A phenylalanine near the end of a helix is our landmark on this target, a YbjN domain-containing protein from an unclassified Quinella. The site around that ring combines hydrophobic side chains, charged residues and accessible backbone, and it was approached here with a 70-residue minibinder. Every structure and every effect on binding that follows was computed, and none was measured.

The target sequence was: MEEVYDRDDNVLAVRAAVENFFDTDDVKHKPFNEHNVARATYSIGAKFGHATVIFHAYSDKLMLHVMIPLNAAKEERAKVGEFLHRANYGLKVGSFDFDYDDGEISYRITLFCGSDEFAPPTYEQIRFSVILGLMMVEKYGDALVKVMFGLVEPVDAVEAAEADD

The starting binder was: MSDLTPEEKKKRQAQWDNFSKNLSKIAAKGEFTLDELLDLIGEFSETHDVSDIDGLLDFILEQLAKKKAQ

Structure prediction before any mutation:
């Protein structure tokens, strides 16, 4: 007989699904902390070389942030915002997040899971989401950095990043 | 997303602002192309975390000094 989960048990089930992903793929990581956040850093093809995936477990979702390790300076945030908004148009899974107050950039993917309506995420759902987020950061990363230096216009940078499709 | 205190966030913000200003000056003077600057970030990232912004800037400035000495 399966036990009835409450919302605290749902968070733990979502965390357990992520830990199973870490174990299955032998992922070097920092374990979940008291805020239900775990971290894993991956090598990627963009010039900044690495990106950290933040796994934030909730009672009704898993939120992944693939962190870009460079922040936009104040002078460039309007153009960076335009670049990211143009890149987001038409995306089917996930999107770039941008904090105009500190210039922080990430790619966010959210999975409904662990609620009364959804099981915890499967290994495959987690693995695919991580790969997709890393691939999106790779696809746009170098063009984004050029916009962050203030030397390439957002329209041209997006066109360049998307030309290899 | 960040666990930084308000003071740490303010310091990191200033580091990024300074980094951006220096790179913009280098590119505007033609001292490195944009692709060369990206390649320098890539080179630094092989052995360092690019979030060490002051270290990254120091590395780029060292490479510029070497280029000018040639």
């Amino acid at each position: 007989m399966e036990e009835v989960y409450d919302r605290d048990d749902n968070v733990l089930a979502v965390r357990a699904a992520v830990e199973n992903f870490f174990d299955t793929d032998d992922v070097k990581h920092k374990p979940f902390n008291e805020h239900n956040v775990a971290r894993a850093t991956y090598s990627i093809g963009a010039k900044f070389g690495h990106a950290t995936v933040i796994f934030h477990a909730y009672s009704d979702k898993l939120m992944l942030h693939v962190m870009i390790p460079l922040n936009a300076a104040k002078e460039e945030r309007a153009k960076v915002g335009e670049f990211l908004h143009r890149a987001n148009y038409g995306l089917k899974v996930g999107s770039f997040d941008f904090d105009y107050d500190d210039g922080e950039i990430s790619y966010r993917i959210t999975l409904f899971c662990g609620s009364d309506e959804f099981a915890p995420p499967t290994y495959e759902q987690i693995r695919f989401s991580v790969i997709l987020g890393l691939m999106m950061v790779e696809k746009y990363g170098d063009a984004l950095v050029k916009v962050m230096f203030g030397l390439v216009e957002p329209v041209d940078a997006v066109e360049a990043a998307e030309a290899d499709d | 997303m960040s666990d930084l205190t308000p003071e740490e966030k303010k310091k990191r913000q200033a580091q990024w602002d300074n980094f951006s200003k220096n790179l913009s000056k280098i590119a505007a003077k033609g001292e490195f192309t944009l692709d060369e600057l990206l390649d320098l970030i890539g080179e630094f990232s092989e052995t360092h975390d690019v979030s060490d912004i002051d270290g990254l800037l120091d590395f780029i400035l060292e490479q510029l000094a070497k280029k000018k000495a040639q």

Our landmark is target F149. In the starting model, the binder's first helix ran past it and reached the target's stretch from P69 to R77. The second helix lay against target K47, F48 and the helix bearing F149, and the loop after it met target P69 and L70. Each round made one substitution in the best binder so far, which I will call the baseline.

Round one tried L38R, and predicted affinity declined from the baseline. Binder L38, on the second helix, had rested against target K47, D142 and V145. An arginine might seem a natural partner for that aspartate, but the variant could not be placed on the target with confidence. Plausibly it gave up a hydrophobic fit while bringing positive charge close to a lysine.

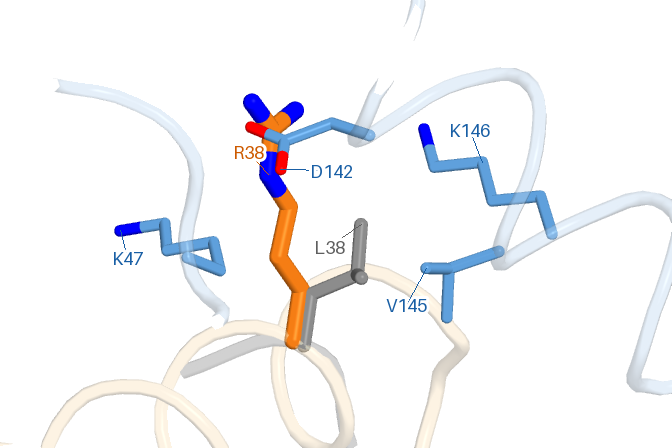
L38R is laid onto the earlier design's pose, with the old side chain in gray, the new one in orange, and target K47, D142, V145 and K146 in blue. Here and below, any dashes link polar atoms that lie close in one sampled model; a bond that most other predictions lack is treated as absent in the text.

Given L38F in round two, the variant was expected to fall short of the baseline in binding. Phenylalanine kept the position hydrophobic, yet no reliable arrangement of the complex emerged. This suggested that the space between target K47 and V145 suited a leucine better than a broad, rigid ring.

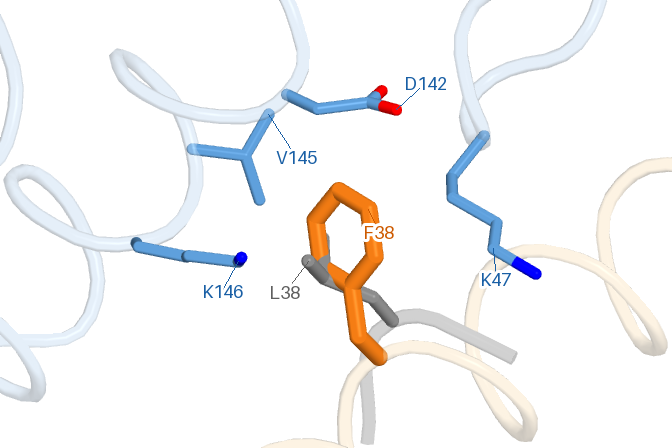
L38F is shown with target K47, D142, V145 and K146.

In round three, the L38I variant seemed, in the prediction, to bind less strongly than the baseline. Its placement was uncertain too. Isoleucine has the same atoms as leucine but branches closer to the backbone, so shape apparently mattered here even when size and hydrophobic character were preserved.

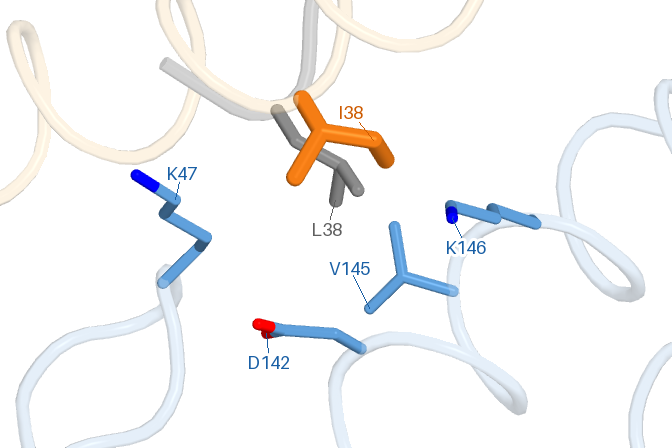
L38I is shown beside target K47, D142, V145 and K146.

Round four brought V50M, and versus the baseline it was predicted to be the weaker binder. Binder V50 sat in the loop after the second helix, nestled against target F48, P69 and L70. The methionine variant gave no trustworthy pose, so we can only infer that a long, flexible chain suited this hydrophobic patch less than a compact, branched one.

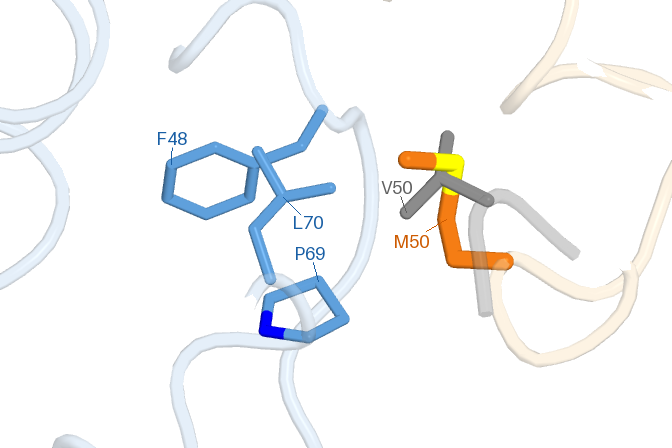
V50M is laid onto the earlier design's pose, next to target F48, P69 and L70.

Carrying S45G, the modelled complex of round five appeared less stable than the baseline. On the second helix, binder S45 had hydrogen-bonded to the backbone of target K47 and leaned on target F48. With glycine, the binding geometry was unresolved. Removing a side chain removes its packing and also tends to loosen a helix, and either could have contributed.

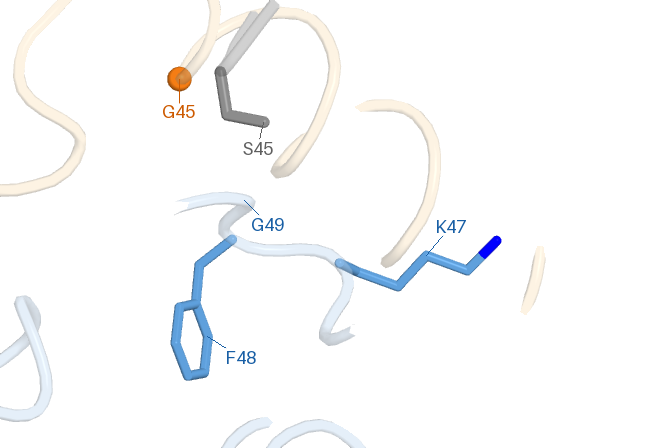
S45G is shown with target K47, F48 and G49.

For S51F, in round six, the computed verdict was a drop in affinity from the baseline. This serine in the binder's loop had only grazed target P69. A large ring might have extended the hydrophobic contact, but the prediction settled on no dependable complex, and the contacts left the loss unexplained.

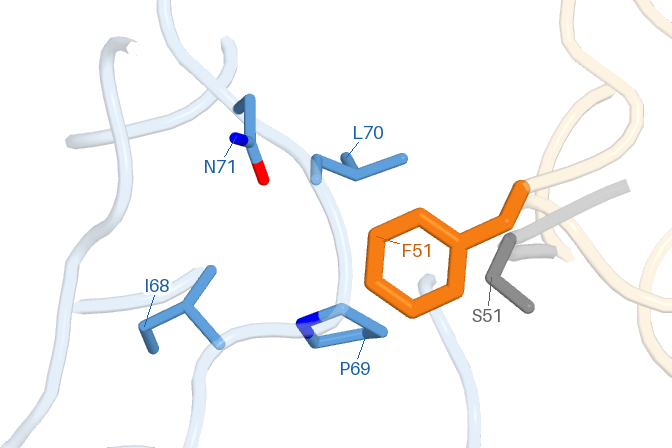
S51F is shown near target I68, P69, L70 and N71.

With L34V, in round seven, the variant was expected to surpass the baseline in binding. On the binder's second helix, leucine had touched target F149 and L151, whereas valine touched target K146 and L151. Binder F19 now reached the F149 ring, while binder I41 left target F48 and binder G42 lost its backbone hydrogen bond with target K47. The shorter side chain may have let the helices settle differently around our landmark. L34V was carried forward into the baseline.

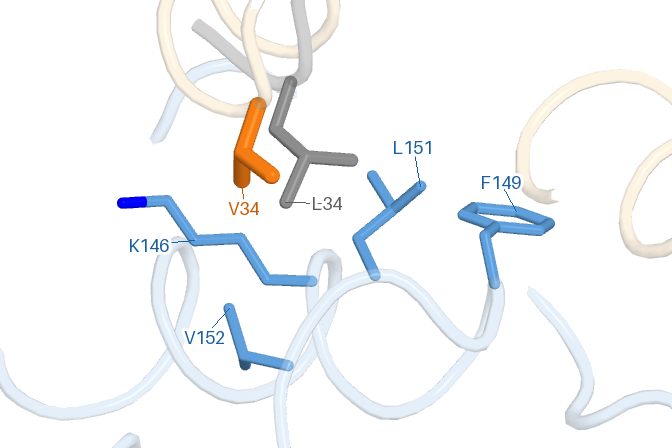
L34V is shown among target K146, F149, L151 and V152.

Round eight tested L37W, which seemed by computation to bind less strongly than this new baseline. Binder L37, also on the second helix, now lay against target L151, and tryptophan added contact with target F149. However, binder D17 lost its hydrogen bond to the backbone of target K74, and binder D35 lost its salt bridge with target K146. Making room for the bulky ring probably cost more in polar contacts than it returned in packing.

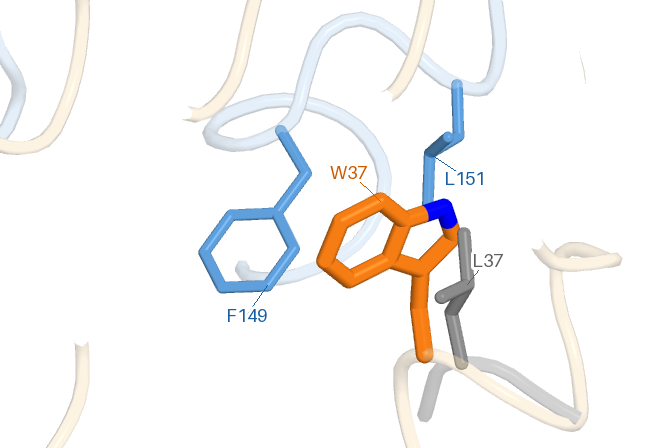
L37W is shown with target F149 and L151.

Versus the baseline, the L38Y variant of round nine was predicted to be much the weaker binder. Leucine's fit against target K47, D142 and V145 gave way to a complex with no well-defined pose. Tyrosine combines a bulky ring with a hydroxyl that needs a partner. Taken with arginine, phenylalanine and isoleucine, it pointed to a space closely matched to leucine.

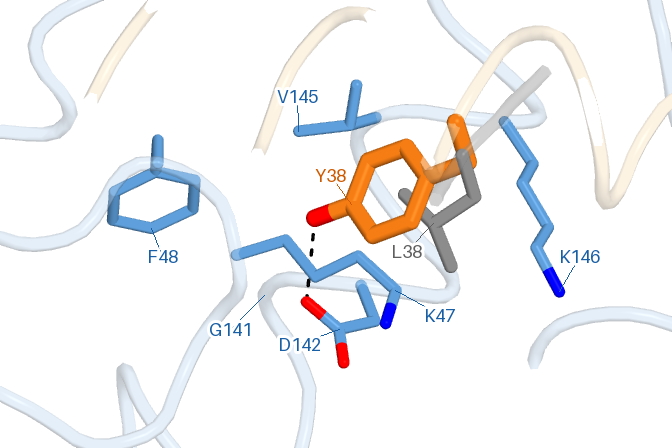
L38Y is shown with target K47, F48, G141, D142, V145 and K146.

With S24Q in place for round ten, the modelled complex appeared far more stable than the baseline. On the binder's first helix, serine had hydrogen-bonded to the backbone of target F149. Glutamine kept that bond and also lay against target G150. Binder S20 gained its own bond to the F149 backbone and binder D49 gained one to target H50, although binder L23 slipped off F149. The longer amide side chain probably suited the end of the target helix, where backbone carbonyls tend to be free to accept hydrogen bonds. S24Q joined L34V in the baseline.

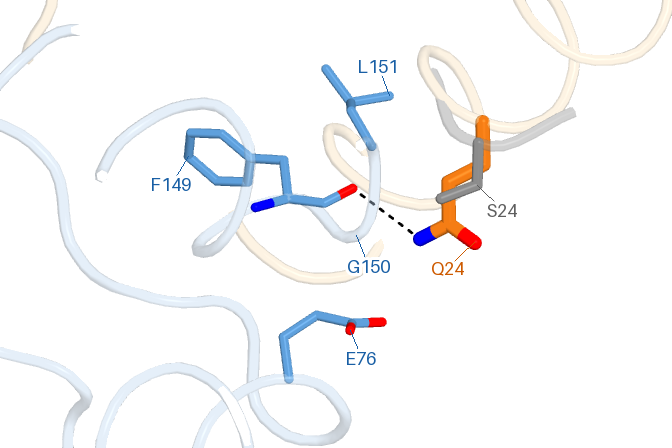
S24Q is shown beside target E76, F149, G150 and L151.

Round eleven introduced G42P, and predicted affinity fell steeply from the baseline. Binder G42 had made only glancing contact with target K47, and the proline variant could not be positioned reliably. The likely trouble lay within the binder's second helix, since proline lacks the backbone amide hydrogen that a helix uses and tends to kink it.

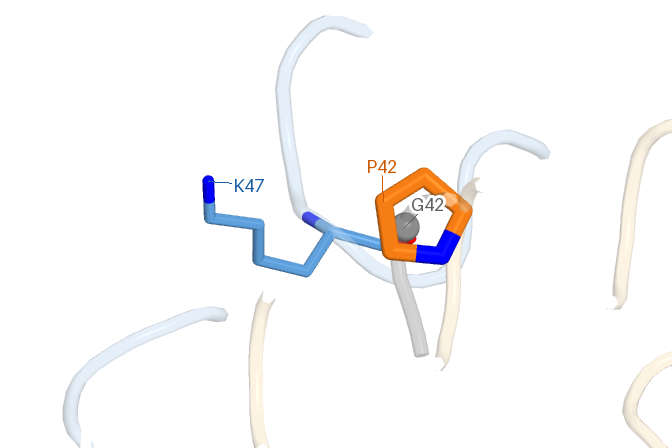
G42P is shown next to target K47.

Given V50I in round twelve, the variant was expected to roughly equal the baseline in binding. Isoleucine covered target F48, P69 and L70 as valine had, though binder D49 lost its hydrogen bond to target H50. Set beside methionine, this suggested that the patch preferred side chains branched near the backbone, with room for one extra carbon. The baseline kept its valine.

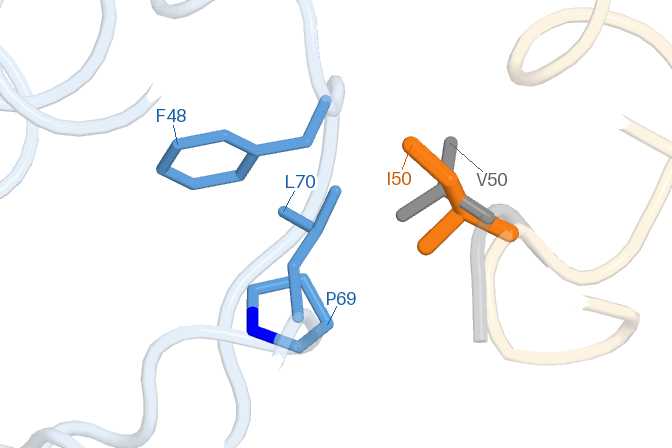
V50I is shown with target F48, P69 and L70.

In round thirteen, it seemed from the model that the S20V variant bound less strongly than the baseline. Serine, on the binder's first helix, had both touched target F149 and hydrogen-bonded to its backbone. Valine kept the touch and reached target A73, but had no hydroxyl for the bond. Contacts shifted elsewhere too: binder L23 moved from target L151 to F149, for example, and binder Q24 left target G150. The new hydrophobic contacts apparently did not repay what was lost.

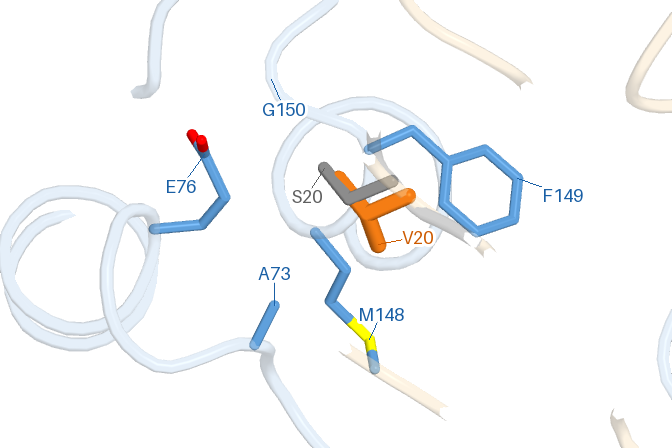
S20V is shown among target A73, E76, M148, F149 and G150.

Compared with the baseline, round fourteen's S45A was predicted to be about as good a binder. Alanine gave up the hydrogen bond to the backbone of target K47 but stayed against target F48. Recall that glycine had fared worse here. Together, these results implied that the hydroxyl was dispensable, and that a small side chain, for packing or helix stability, was enough. Serine stayed in the baseline.

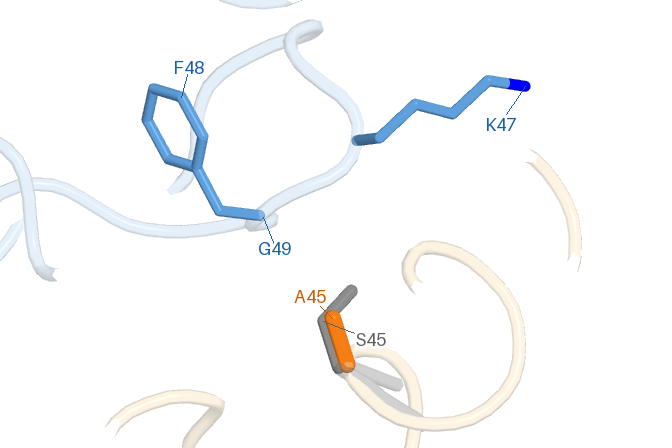
S45A is shown beside target K47, F48 and G49.

Carrying W16Y, the computed complex of round fifteen appeared much more stable than the baseline. By this stage, the tryptophan on the binder's first helix rested only on target N71. Tyrosine touched target L70, N71 and F149, and binder Q13 gained contact with target K74. The smaller ring seems to have fitted between the target's loop and our landmark, linking those parts of the site. W16Y was carried forward with L34V and S24Q.

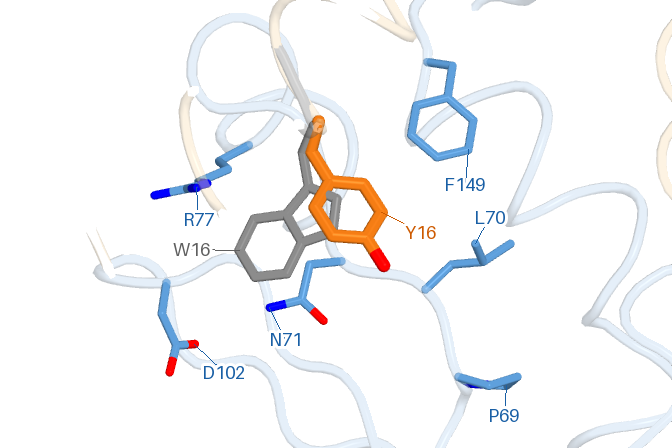
W16Y is shown with target P69, L70, N71, R77, D102 and F149.

For Q24H, in round sixteen, the prediction was a large decline in affinity from the baseline. Binder Q24 by now hydrogen-bonded to target E76 as well as to the F149 backbone. Histidine kept those bonds but lost the contact with target G150. Nearby, binder S20 switched its hydrogen bond from the F149 backbone to target E76, binder Y16 left F149, and binder Q13 left target K74. A rigid ring may have satisfied the same partners only by pulling its neighbours out of position.

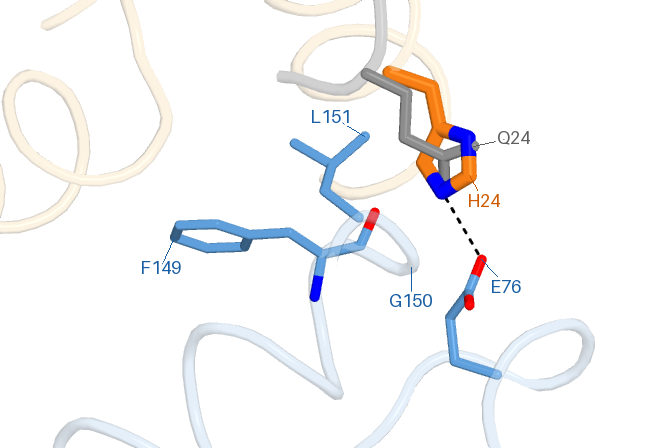
Q24H is shown near target E76, F149, G150 and L151.

With R12S, in round seventeen, the variant was expected to bind about as well as the baseline. The arginine, on the binder's first helix, had merely brushed target N71, and serine made no lasting contact with the target. There was presumably little to lose at this edge of the interface, and the baseline stood.

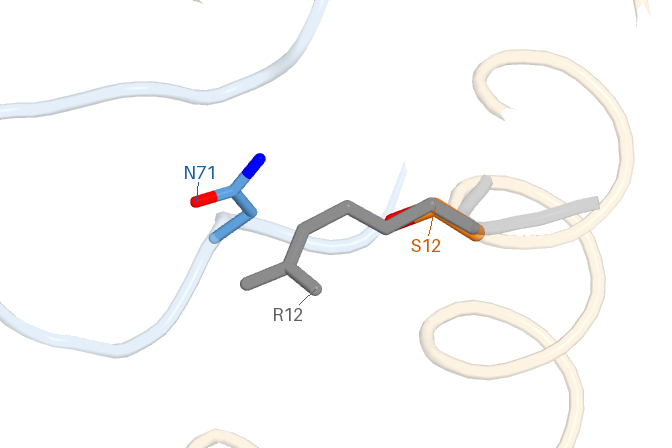
R12S is shown with target N71.

In round eighteen, the G42Q variant seemed, as modelled, to bind about as strongly as the baseline. Where glycine had hardly met target K47, glutamine lay against it and made side-chain and backbone hydrogen bonds to it. Binder I41 lost its own contact with that lysine, while binder M1 and Q24 gained packing against target I54 and F149, respectively. The contacts did not explain why these additions brought no benefit. Still, the position accepted a sizeable side chain, which supported the idea that proline's problem was its backbone. Glycine was retained.

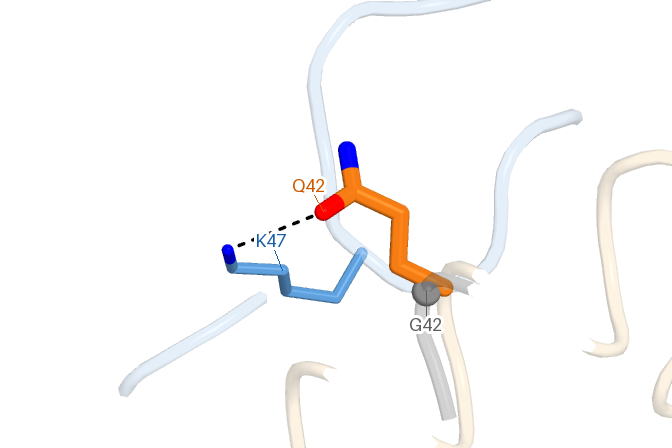
G42Q is shown beside target K47.

The best design overall was therefore the one from round fifteen, combining W16Y, S24Q and L34V. It was predicted to bind far better than the starting design, and its interface was modelled with confidence.

Its sequence was: MSDLTPEEKKKRQAQYDNFSKNLQKIAAKGEFTVDELLDLIGEFSETHDVSDIDGLLDFILEQLAKKKAQ

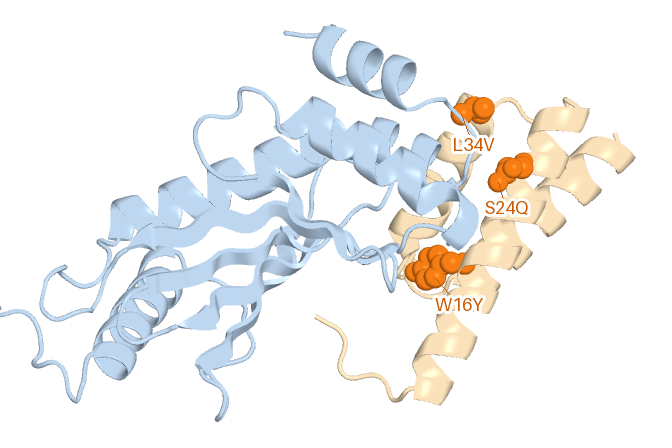
The whole final complex is shown with the target in pale blue, the binder in pale orange, and the side chains changed by W16Y, S24Q and L34V as orange spheres.

So what did this target want from a binder? The predictions favored engaging target F149 through both its ring and its backbone. On the binder's first helix, that meant a tyrosine at 16 spanning from target L70 and N71 to F149, with binder F19 alongside. It also meant a small hydrogen-bond donor at 20, and a flexible glutamine at 24 reaching target E76, G150 and the F149 backbone.

On the binder's second helix, they favored a compact valine at 34, specifically leucine at 38, and serine or alanine at 45, followed by valine or isoleucine at loop position 50. Binder D35 and D39 paired with target K146 and K47, and binder Q13 and D17 bonded to target R77 and the K74 backbone, though these binder positions were never varied. Binder position 12 tolerated serine, and 42 tolerated glutamine.

The predictions argued against aromatic bulk at binder positions 37, 38 and 51, arginine or isoleucine at 38, methionine at 50, valine at 20 and histidine at 24, as well as proline at 42 or glycine at 45. On the whole, they favored intact helices bearing closely fitted side chains, with hydrogen bonds directed at the backbone of target F149.